# Reshaping a nanobody against a Providencia helix-turn-helix protein

A surface that mixes hydrophobic and charged side chains poses a double problem: a binder must cover the former without stranding the latter away from water. The site studied here, on a DNA-binding helix-turn-helix protein from Providencia, was of this kind, with leucine, isoleucine and valine on helices flanked by largely polar loops. All structures and binding effects were computed, so however plausible, they remain predictions and were never measured.

The target sequence, possibly a single domain, was: MKSNIISGQVGAFLRKSRKEKNMTGKQLAKLIGISQQQISRYEMGITSITLEQLDHFLIVLDKRWIDVINYIEKNTESEKRTENKGSMNKYTSWGDYSTKNIINNC

The starting nanobody was: QVQLQESGGGLVQPGGSLRLSCAASGSISGIFLTGWYRQDPGKGRELVALITSSDRTLYAGSVKGRFTISRDNAKNTVYLEMSSLKPEDTAVYYCNAYVASRGAVAEEFWGQGTQVTVSS

Modelled complex:
């Protein structure tokens, strides 16, 4: 479960990076040397990516390792803020839930 | 809209060296990825080497350590230095470039190819 979360964040970074260059999944697959289906699986975080494979993606997408790390850290912070955000979440965030409810995230 | 012209191919003995050149012209400001592919008759083109706009490189395993890709921005030319050439390196070599496009899918361009033959 926790490994799927990190793979999901890495996959999302790869998809975002590909889209910034307006590249299709088919184009990226050709450059990486794998199938388009495998590209999709990495981007959705369904398949865990090896460090060597990630390095190849980063080279092709002209991204640095620090860009991945920054993305993961920002999304970790965003998830924490989302937990706190939330008038329309009916205050499902712990700090702001006054209407009760409904949800107890513990 | 981007034209790529390869040169430098030819016949060489095993163990020899060649340098391929790919000169880019036209609307080249959007090129963000350039590389070399090669093709045997009846097969698809396979990646040999890539170079990014920030000079990062990627090589196929079969050529790693023997081939070097580089770029000269002043001449808008990408080079493939090939050494320790083997008969299995015989192929037509194609230069390829990807060009950024505003709001549209990145565009791919190819040169006409240059023949490399490694034969004793």
């Amino acid at each position: 479960m926790k490994s799927n979360i990190i793979s999901g964040q890495v996959g999302a970074f790869l998809r975002k990076s590909r889209k910034e260059k307006n590249m299709t999944g088919k184009q990226l697959a050709k450059l990486i040397g794998i199938s388009q289906q495998q590209i999709s699986r990495y981007e959705m975080g369904i398949t865990s990516i090896t460090l060597e494979q990630l390095d190849h993606f980063l080279i092709v997408l002209d991204k640095r390792w620090i860009d991945v790390i920054n993305y993961i850290e920002k999304n970790t912070e965003s998830e924490k803020r989302t937990e706190n955000k939330g008038s329309m979440n009916k205050y499902t965030s712990w700090g702001d839930y006054s209407t009760k409810n409904i949800i107890n995230n513990c | 809209q981007v034209q790529l012209q390869e040169s430098g191919g030819g016949l060489v003995q095993p163990g020899g060296s060649l340098r391929l050149s790919c000169a880019a012209s036209g609307s080249i400001s959007g090129i963000f990825l350039t590389g070399w592919y090669r093709q045997d008759p009846g097969k698809g083109r396979e990646l040999v080497a890539l170079i990014t706009s920030s000079d990062r490189t990627l090589y196929a395993g079969s050529v790693k350590g023997r081939f070097t890709i580089s770029r000269d921005n002043a001449k808008n030319t990408v080079y493939l230095e090939m050494s320790s050439l083997k008969p299995e390196d015989t192929a037509v070599y194609y230069c390829n470039a990807y060009v950024a496009s505003r709001g549209a899918v990145a565009e791919e361009f190819w040169g006409q190819g240059t023949q490399v033959t490694v034969s004793s």

Numbering runs sequentially along each chain and follows no antibody scheme. A script chose the mutations, all in the nanobody's binding loops (CDRs), and each variant was built on and compared with the incumbent, the best design so far. Residues belong to the nanobody unless assigned to the target.

## Tyrosine at 32, proline at 50

Computed against the starting design, tyrosine in place of Phe32 with proline in place of Leu50 was negative for binding. Phe32 in CDR1 had rested on target Lys21 and Met23, and Leu50 in CDR2 on target Leu31. No reliable complex emerged. The added hydroxyl or proline's constraint on the backbone could have been responsible.

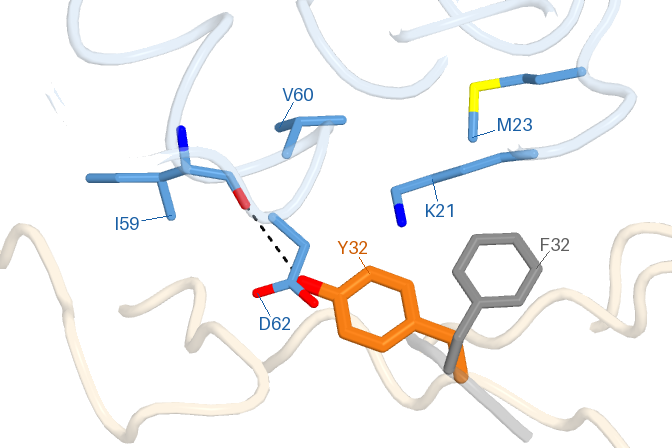
Tyrosine (orange) in place of Phe32 (gray), near target Lys21, Met23 and Asp62 (blue). Only one of the repeated predictions is pictured each time, with dashes for its possible hydrogen bonds; only those that persist from model to model count as bonds in the text.

## Methionine at 98, glutamate at 105

With methionine in place of Tyr98 and glutamate in place of Val105, both in CDR3, predicted affinity stayed level with the incumbent's. Methionine kept the tyrosine's contacts with target Gln27 and Leu31, and glutamate lay against target Thr24 as valine had. An aromatic ring at 98 thus appeared dispensable.

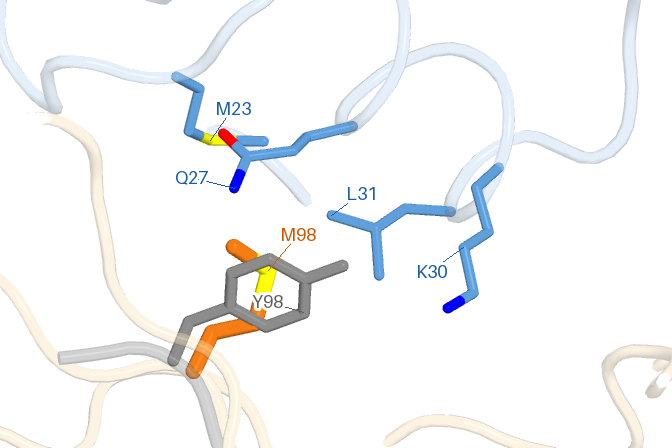
Methionine in place of Tyr98, near target Gln27 and Leu31.

## Aspartate at 54, arginine at 98

Aspartate in place of Ser54 and arginine in place of Tyr98 pushed predicted binding sharply downward. The variant could not be placed with confidence. Ser54 in CDR2 had hydrogen-bonded to target Asp62, which an aspartate might repel, while arginine would bring positive charge toward target Leu31 and Lys30. Either could have done the damage.

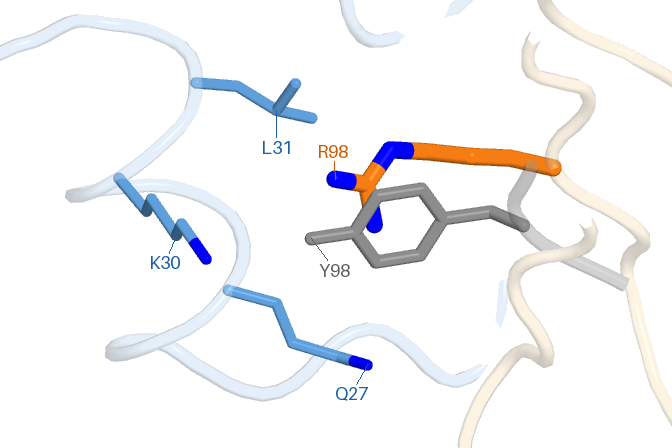
Arginine in place of Tyr98, near target Gln27, Lys30 and Leu31.

## Asparagine at 52

The variant with asparagine in place of Thr52 was predicted to bind far better. In CDR2, threonine had merely leaned on target Ile59, whereas asparagine hydrogen-bonded to that residue's backbone and lay against target Asp62. Phe32 also reached target Asp62, the backbone of Ser53 hydrogen-bonded to it, and Ala106 met target Met23. The short amide probably satisfied an exposed backbone group near the helix end and helped seat the whole interface. This variant became the incumbent.

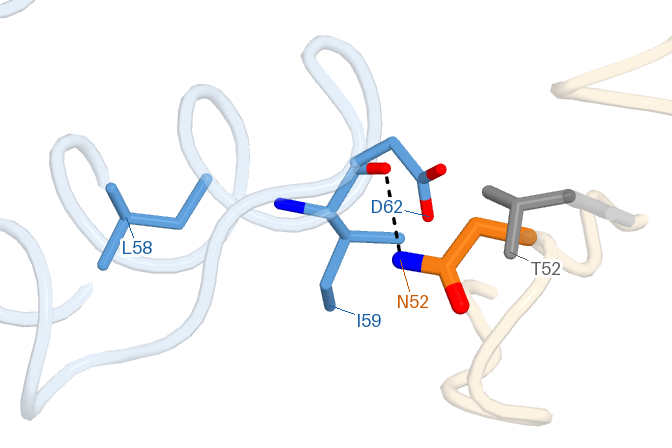
Asparagine in place of Thr52, near target Ile59 and Asp62.

## Tyrosine at 54, threonine at 101

Tyrosine in place of Ser54 with threonine in place of Ser101 was computed to be positive for binding. Ser54 by now only grazed target Asp62, while the larger ring spread across target Asp62 and Arg64. Position 101 in CDR3 kept its backbone hydrogen bond to target Asn22. The new packing suggested tyrosine as the cause, but neither mutation was tested alone. Both were carried forward in the new incumbent.

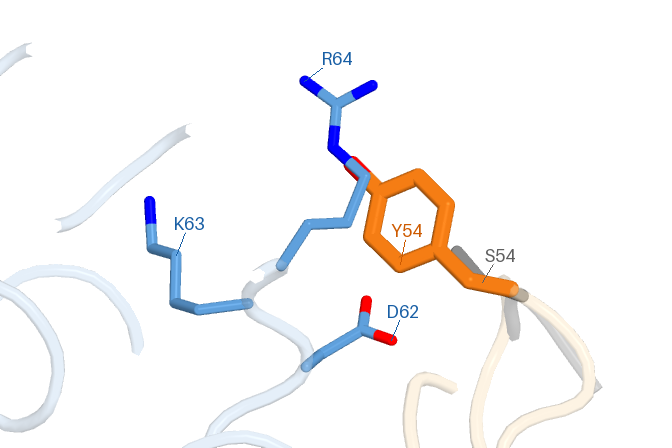
Tyrosine in place of Ser54, near target Asp62 and Arg64.

## Serine at 102, glutamate at 105

Predicted affinity held steady with serine in place of Arg102 and glutamate in place of Val105. Position 102 in CDR3 scarcely reached target Asn22 with either side chain, so there was probably little to lose. Glutamate retained the contact with target Thr24 and added one with target Gln27.

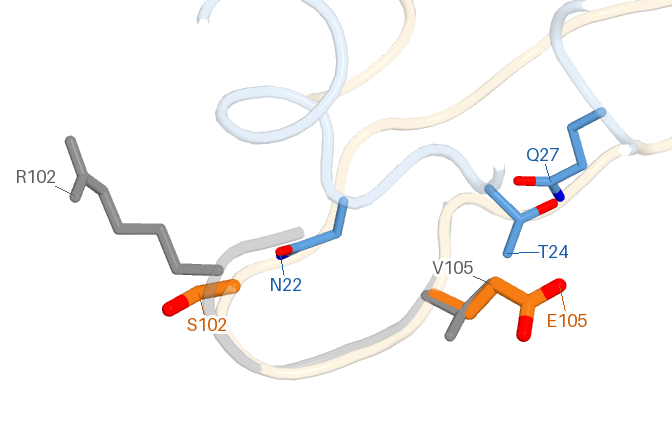
Glutamate in place of Val105 and serine in place of Arg102, near target Asn22, Thr24 and Gln27.

## Glutamate at 105

Alone, glutamate in place of Val105 moved predicted binding in neither direction. It again touched target Thr24 and Gln27, confirming that the extra contact brought no evident benefit and suggesting that the serine had masked none.

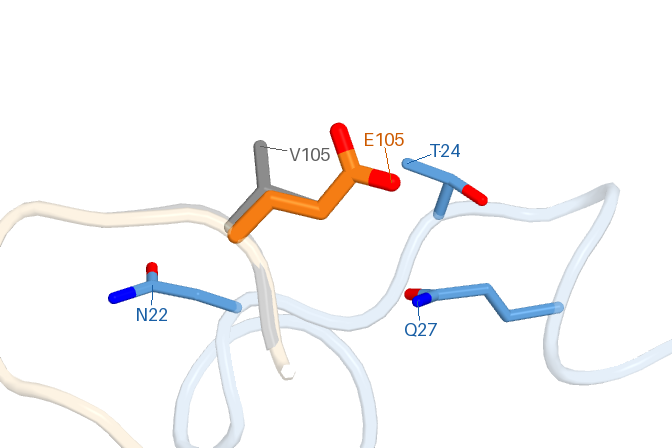
Glutamate in place of Val105, near target Thr24 and Gln27.

## Histidine at 52, methionine at 108

The variant with histidine in place of Asn52 and methionine in place of Glu108 was expected to bind far worse. Histidine touched target Ile59, Asp62 and Lys63, hydrogen-bonding to the last two, but lacked asparagine's bond to the Ile59 backbone. In CDR3, methionine traded a salt bridge with target Lys30 for packing on target Gln27 and Leu31. Elsewhere, Leu50 and Tyr98 gained contacts, while Leu33 left target Leu31 and Arg56 left target Ile59. The new contacts apparently failed to repay the losses, though the cost could not be assigned to one mutation.

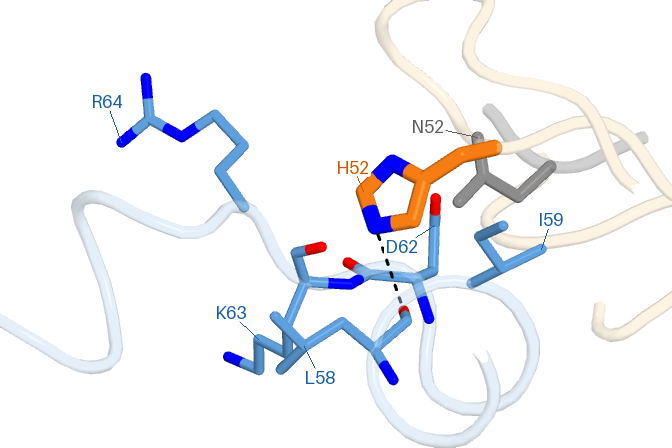
Histidine in place of Asn52, near target Ile59, Asp62 and Lys63.

## Threonine at 53

Computed against the incumbent, threonine in place of Ser53 was neutral for binding. Both residues hydrogen-bonded to target Asp62 through backbone and side chain. Threonine added some packing there, but the shared hydroxyl presumably mattered more.

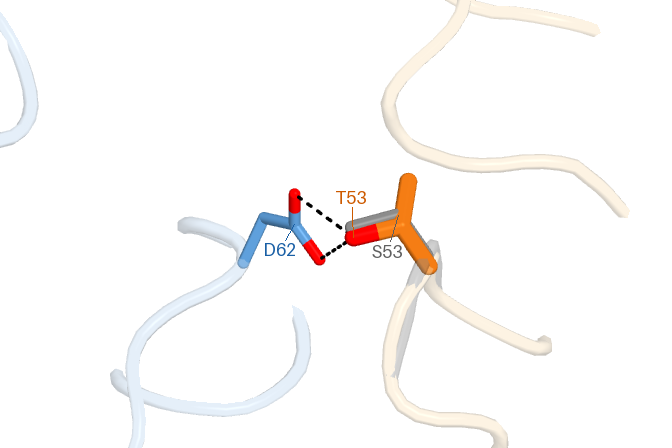
Threonine in place of Ser53, near target Asp62.

## Isoleucine at 104, serine at 106

With isoleucine in place of Ala104 and serine in place of Ala106, modelled affinity remained level. These CDR3 positions kept their backbone hydrogen bonds, both to target Asn22 and, from 106, to target Gln27. Serine exchanged packing on target Met23 for a hydrogen bond to the backbone of target Lys21. Reliance on the main chain probably explained the tolerance.

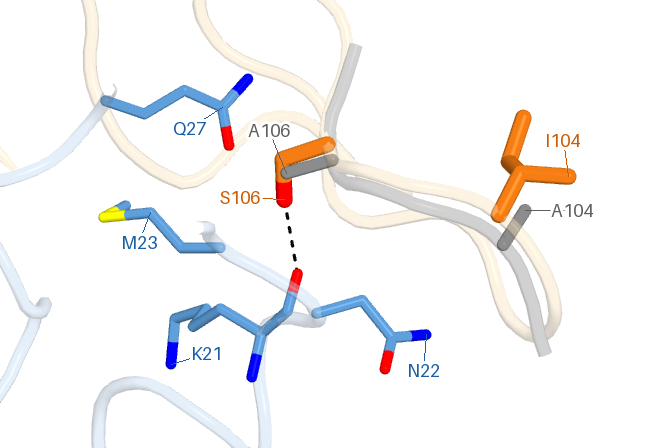
Serine in place of Ala106 and isoleucine in place of Ala104, near target Lys21, Asn22, Met23 and Gln27.

## Tyrosine at 32, aspartate at 53

Tyrosine in place of Phe32 and aspartate in place of Ser53 drove predicted binding down. Tyrosine preserved the contacts with target Lys21, Met23 and Asp62. Aspartate kept the backbone hydrogen bond to target Asp62 but replaced the hydroxyl's bond with a nearby like charge. Repulsion was the readier explanation, although tyrosine, now present in two unfavorable variants, was not cleared.

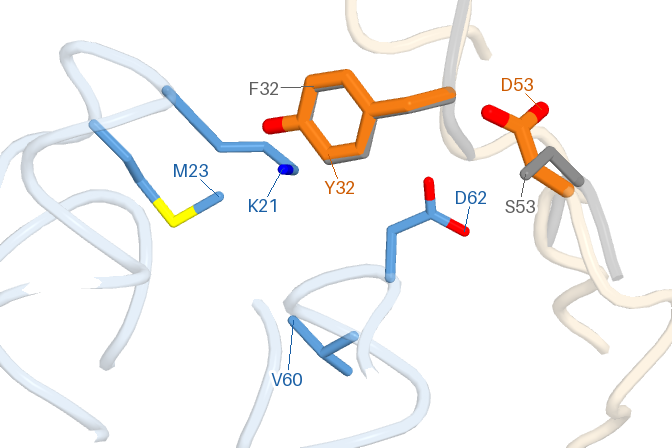
Tyrosine in place of Phe32 and aspartate in place of Ser53, near target Lys21, Met23 and Asp62, with the incumbent laid onto the new pose.

## Phenylalanine at 98 and 105

The variant with phenylalanine in place of both Tyr98 and Val105 was predicted to bind about as well as the incumbent. The rings maintained contact with target Leu31 and Thr24, respectively. Glu108 lost its salt bridge to target Lys30, which suggested that this ion pair was not essential.

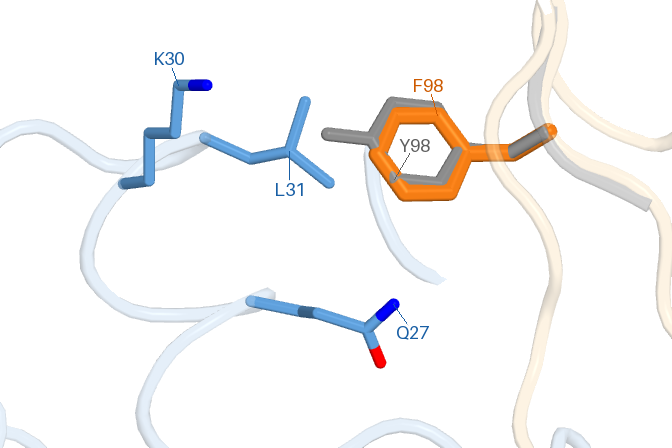
Phenylalanine in place of Tyr98, near target Gln27, Lys30 and Leu31.

## Methionine at 52

Methionine in place of Asn52 was computed to be strongly negative for binding. No dependable pose was found. Longer and lacking a side-chain donor, methionine could not be expected to reproduce the hydrogen bond to the backbone of target Ile59.

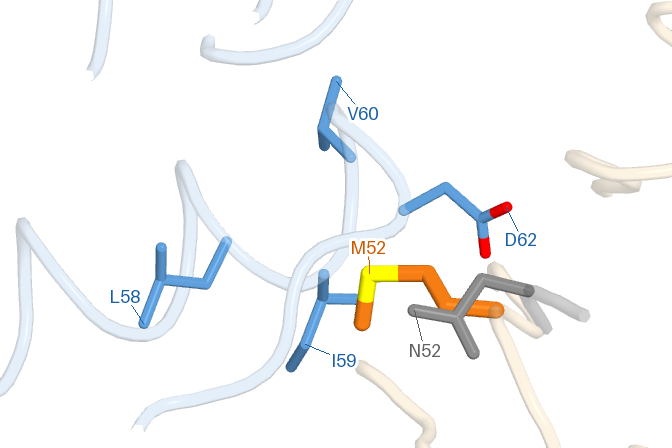
Methionine in place of Asn52, laid onto the incumbent's pose near target Ile59 and Asp62.

## Valine at 57

With valine in place of Thr57, predicted affinity matched the incumbent's. Both side chains at this CDR2 position only brushed target Ile59, so exchanging a hydroxyl for a methyl probably altered little at the interface.

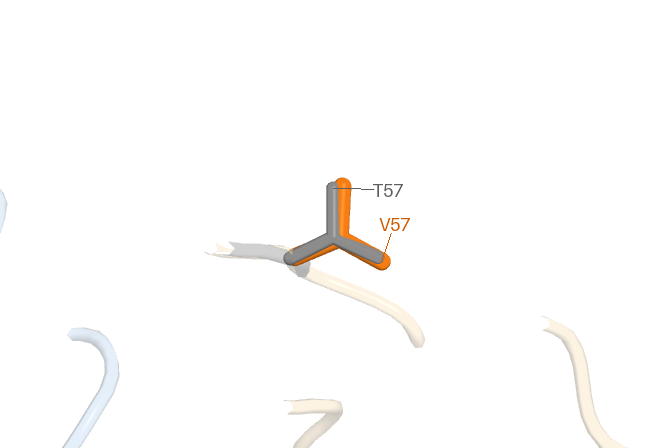
Valine in place of Thr57, with no target residue near enough to be drawn.

## Tyrosine at 33, methionine at 56

Tyrosine in place of Leu33 and methionine in place of Arg56 sent predicted binding steeply downward. Leu33 in CDR1 had nestled against target Leu31 and Val60, while Arg56 in CDR2 had paired with target Asp55 and covered target Ile59. The variant gave no credible complex, perhaps through crowding by the ring, loss of the salt bridge, or both.

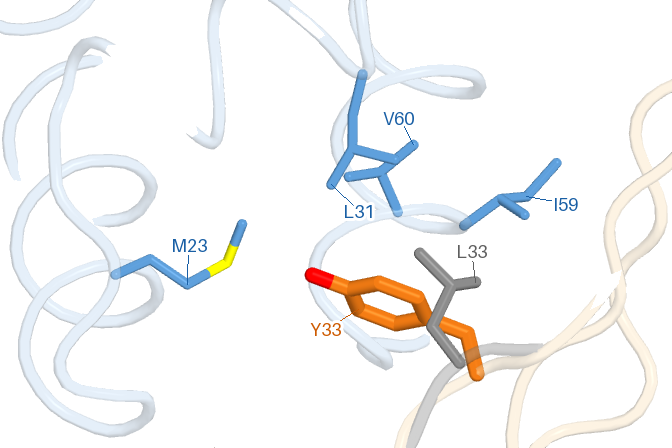
Tyrosine in place of Leu33, laid onto the incumbent's pose near target Leu31 and Val60.

## Lysine at 52

The variant with lysine in place of Asn52 was predicted to bind far more weakly. Its placement was uncertain, although lysine can donate hydrogen bonds and might have complemented target Asp62. Together with the histidine and methionine results, this suggested that only a compact side chain fitted beside the backbone of target Ile59.

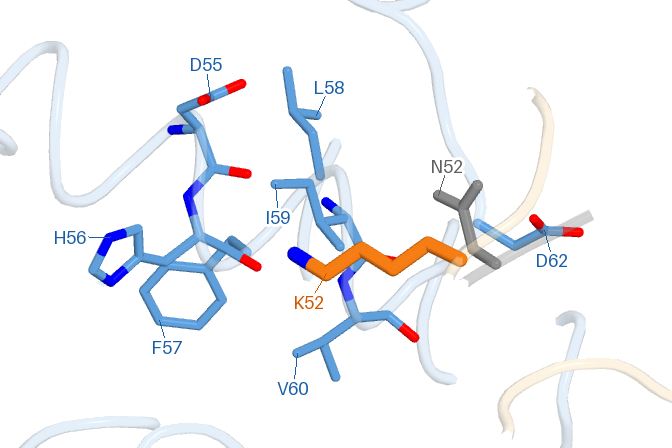
Lysine in place of Asn52, laid onto the incumbent's pose near target Asp55, Ile59 and Asp62.

## Tryptophan at 57, threonine at 106

Tryptophan in place of Thr57 with threonine in place of Ala106 left computed binding flat. Even tryptophan hardly reached target Ile59. Threonine kept alanine's contacts and added a hydrogen bond to the backbone of target Lys21, but Thr101 lost its bond to target Asn22, possibly offsetting the gain.

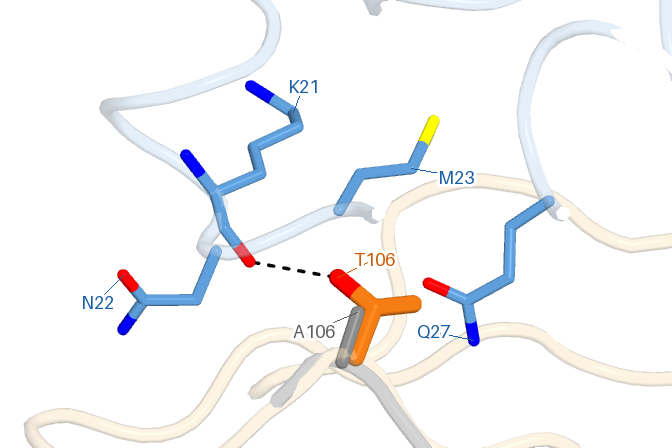
Threonine in place of Ala106, near target Lys21, Asn22, Met23 and Gln27.

## Phenylalanine at 103

Predicted affinity stayed level with phenylalanine in place of Gly103. Like glycine, the ring remained marginal to target Asn22, presumably lying outside the interface. Its CDR3 neighbor Arg102 gained a backbone hydrogen bond to that target residue without apparent benefit.

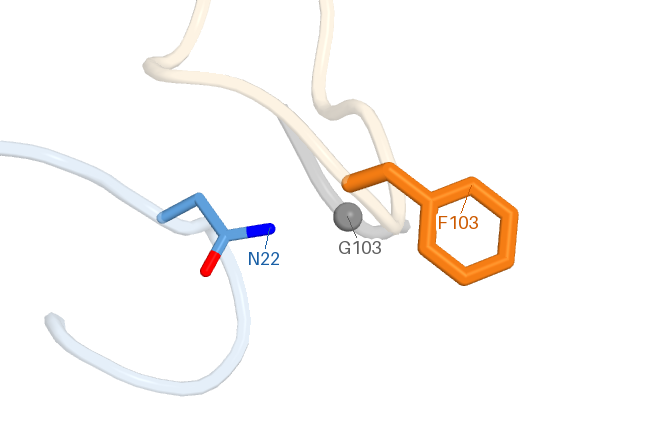
Phenylalanine in place of Gly103, near target Asn22.

## Lysine at 105, valine at 106

Lysine in place of Val105 and valine in place of Ala106 left predicted binding essentially unmoved. Lysine lay against target Thr24, so position 105 had accepted either charge. Valine kept the backbone bonds at 106 and extended its packing from target Met23 to Lys21, while Thr101 again lost its bond to target Asn22.

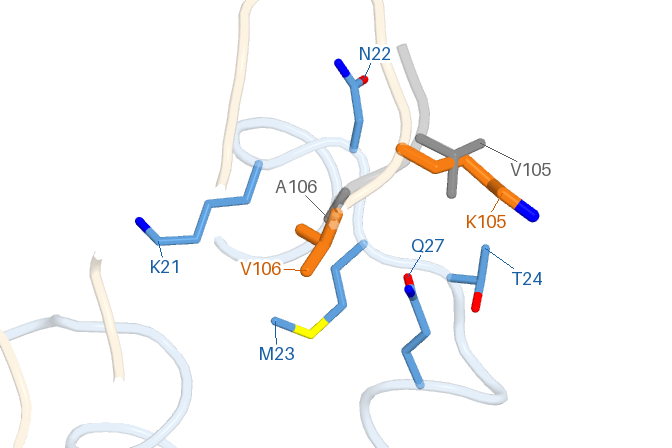
Valine in place of Ala106 and lysine in place of Val105, near target Lys21, Met23 and Thr24.

## Asparagine at 52, tyrosine at 54 and threonine at 101 together

The best design overall carried asparagine in place of Thr52, tyrosine in place of Ser54 and threonine in place of Ser101. It was predicted to bind far better than the starting nanobody, through a confidently modelled interface.

Its sequence was: QVQLQESGGGLVQPGGSLRLSCAASGSISGIFLTGWYRQDPGKGRELVALINSYDRTLYAGSVKGRFTISRDNAKNTVYLEMSSLKPEDTAVYYCNAYVATRGAVAEEFWGQGTQVTVSS

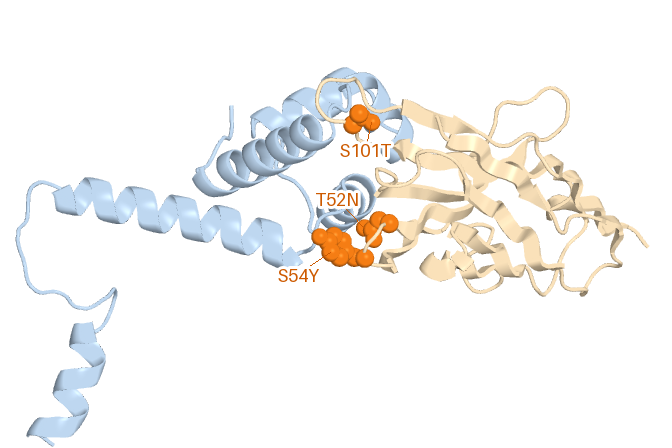
The final complex, with the target pale blue, the nanobody pale orange and the side chains differing from the start as orange spheres.

## What the target asks of a binder

The predictions favored, above all, a short amide at 52 able to hydrogen-bond to the backbone of target Ile59. Around target Asp62, they favored a small hydroxyl-bearing residue at 53 and, less certainly, tyrosine at 54 reaching toward target Arg64. Phe32, Leu33, Arg56 and Leu58 covered the hydrophobic surface formed by target Met23, Leu31, Ile59 and Val60, with Arg56 also pairing with target Asp55, though none was varied alone. Position 98 accepted tyrosine, phenylalanine or methionine against target Leu31.

CDR3 held target Asn22 and Gln27 mainly through its backbone. Side chains at 102 to 105, like that at 57, changed with little predicted effect, and 106 accepted several small residues.

The predictions argued most firmly against long or bulky residues at 52. On evidence from paired mutations only, they also disfavored acidic residues at 53 or 54 beside target Asp62, and counselled caution with tyrosine at 32 or 33, proline at 50, arginine at 98 and the removal of Arg56.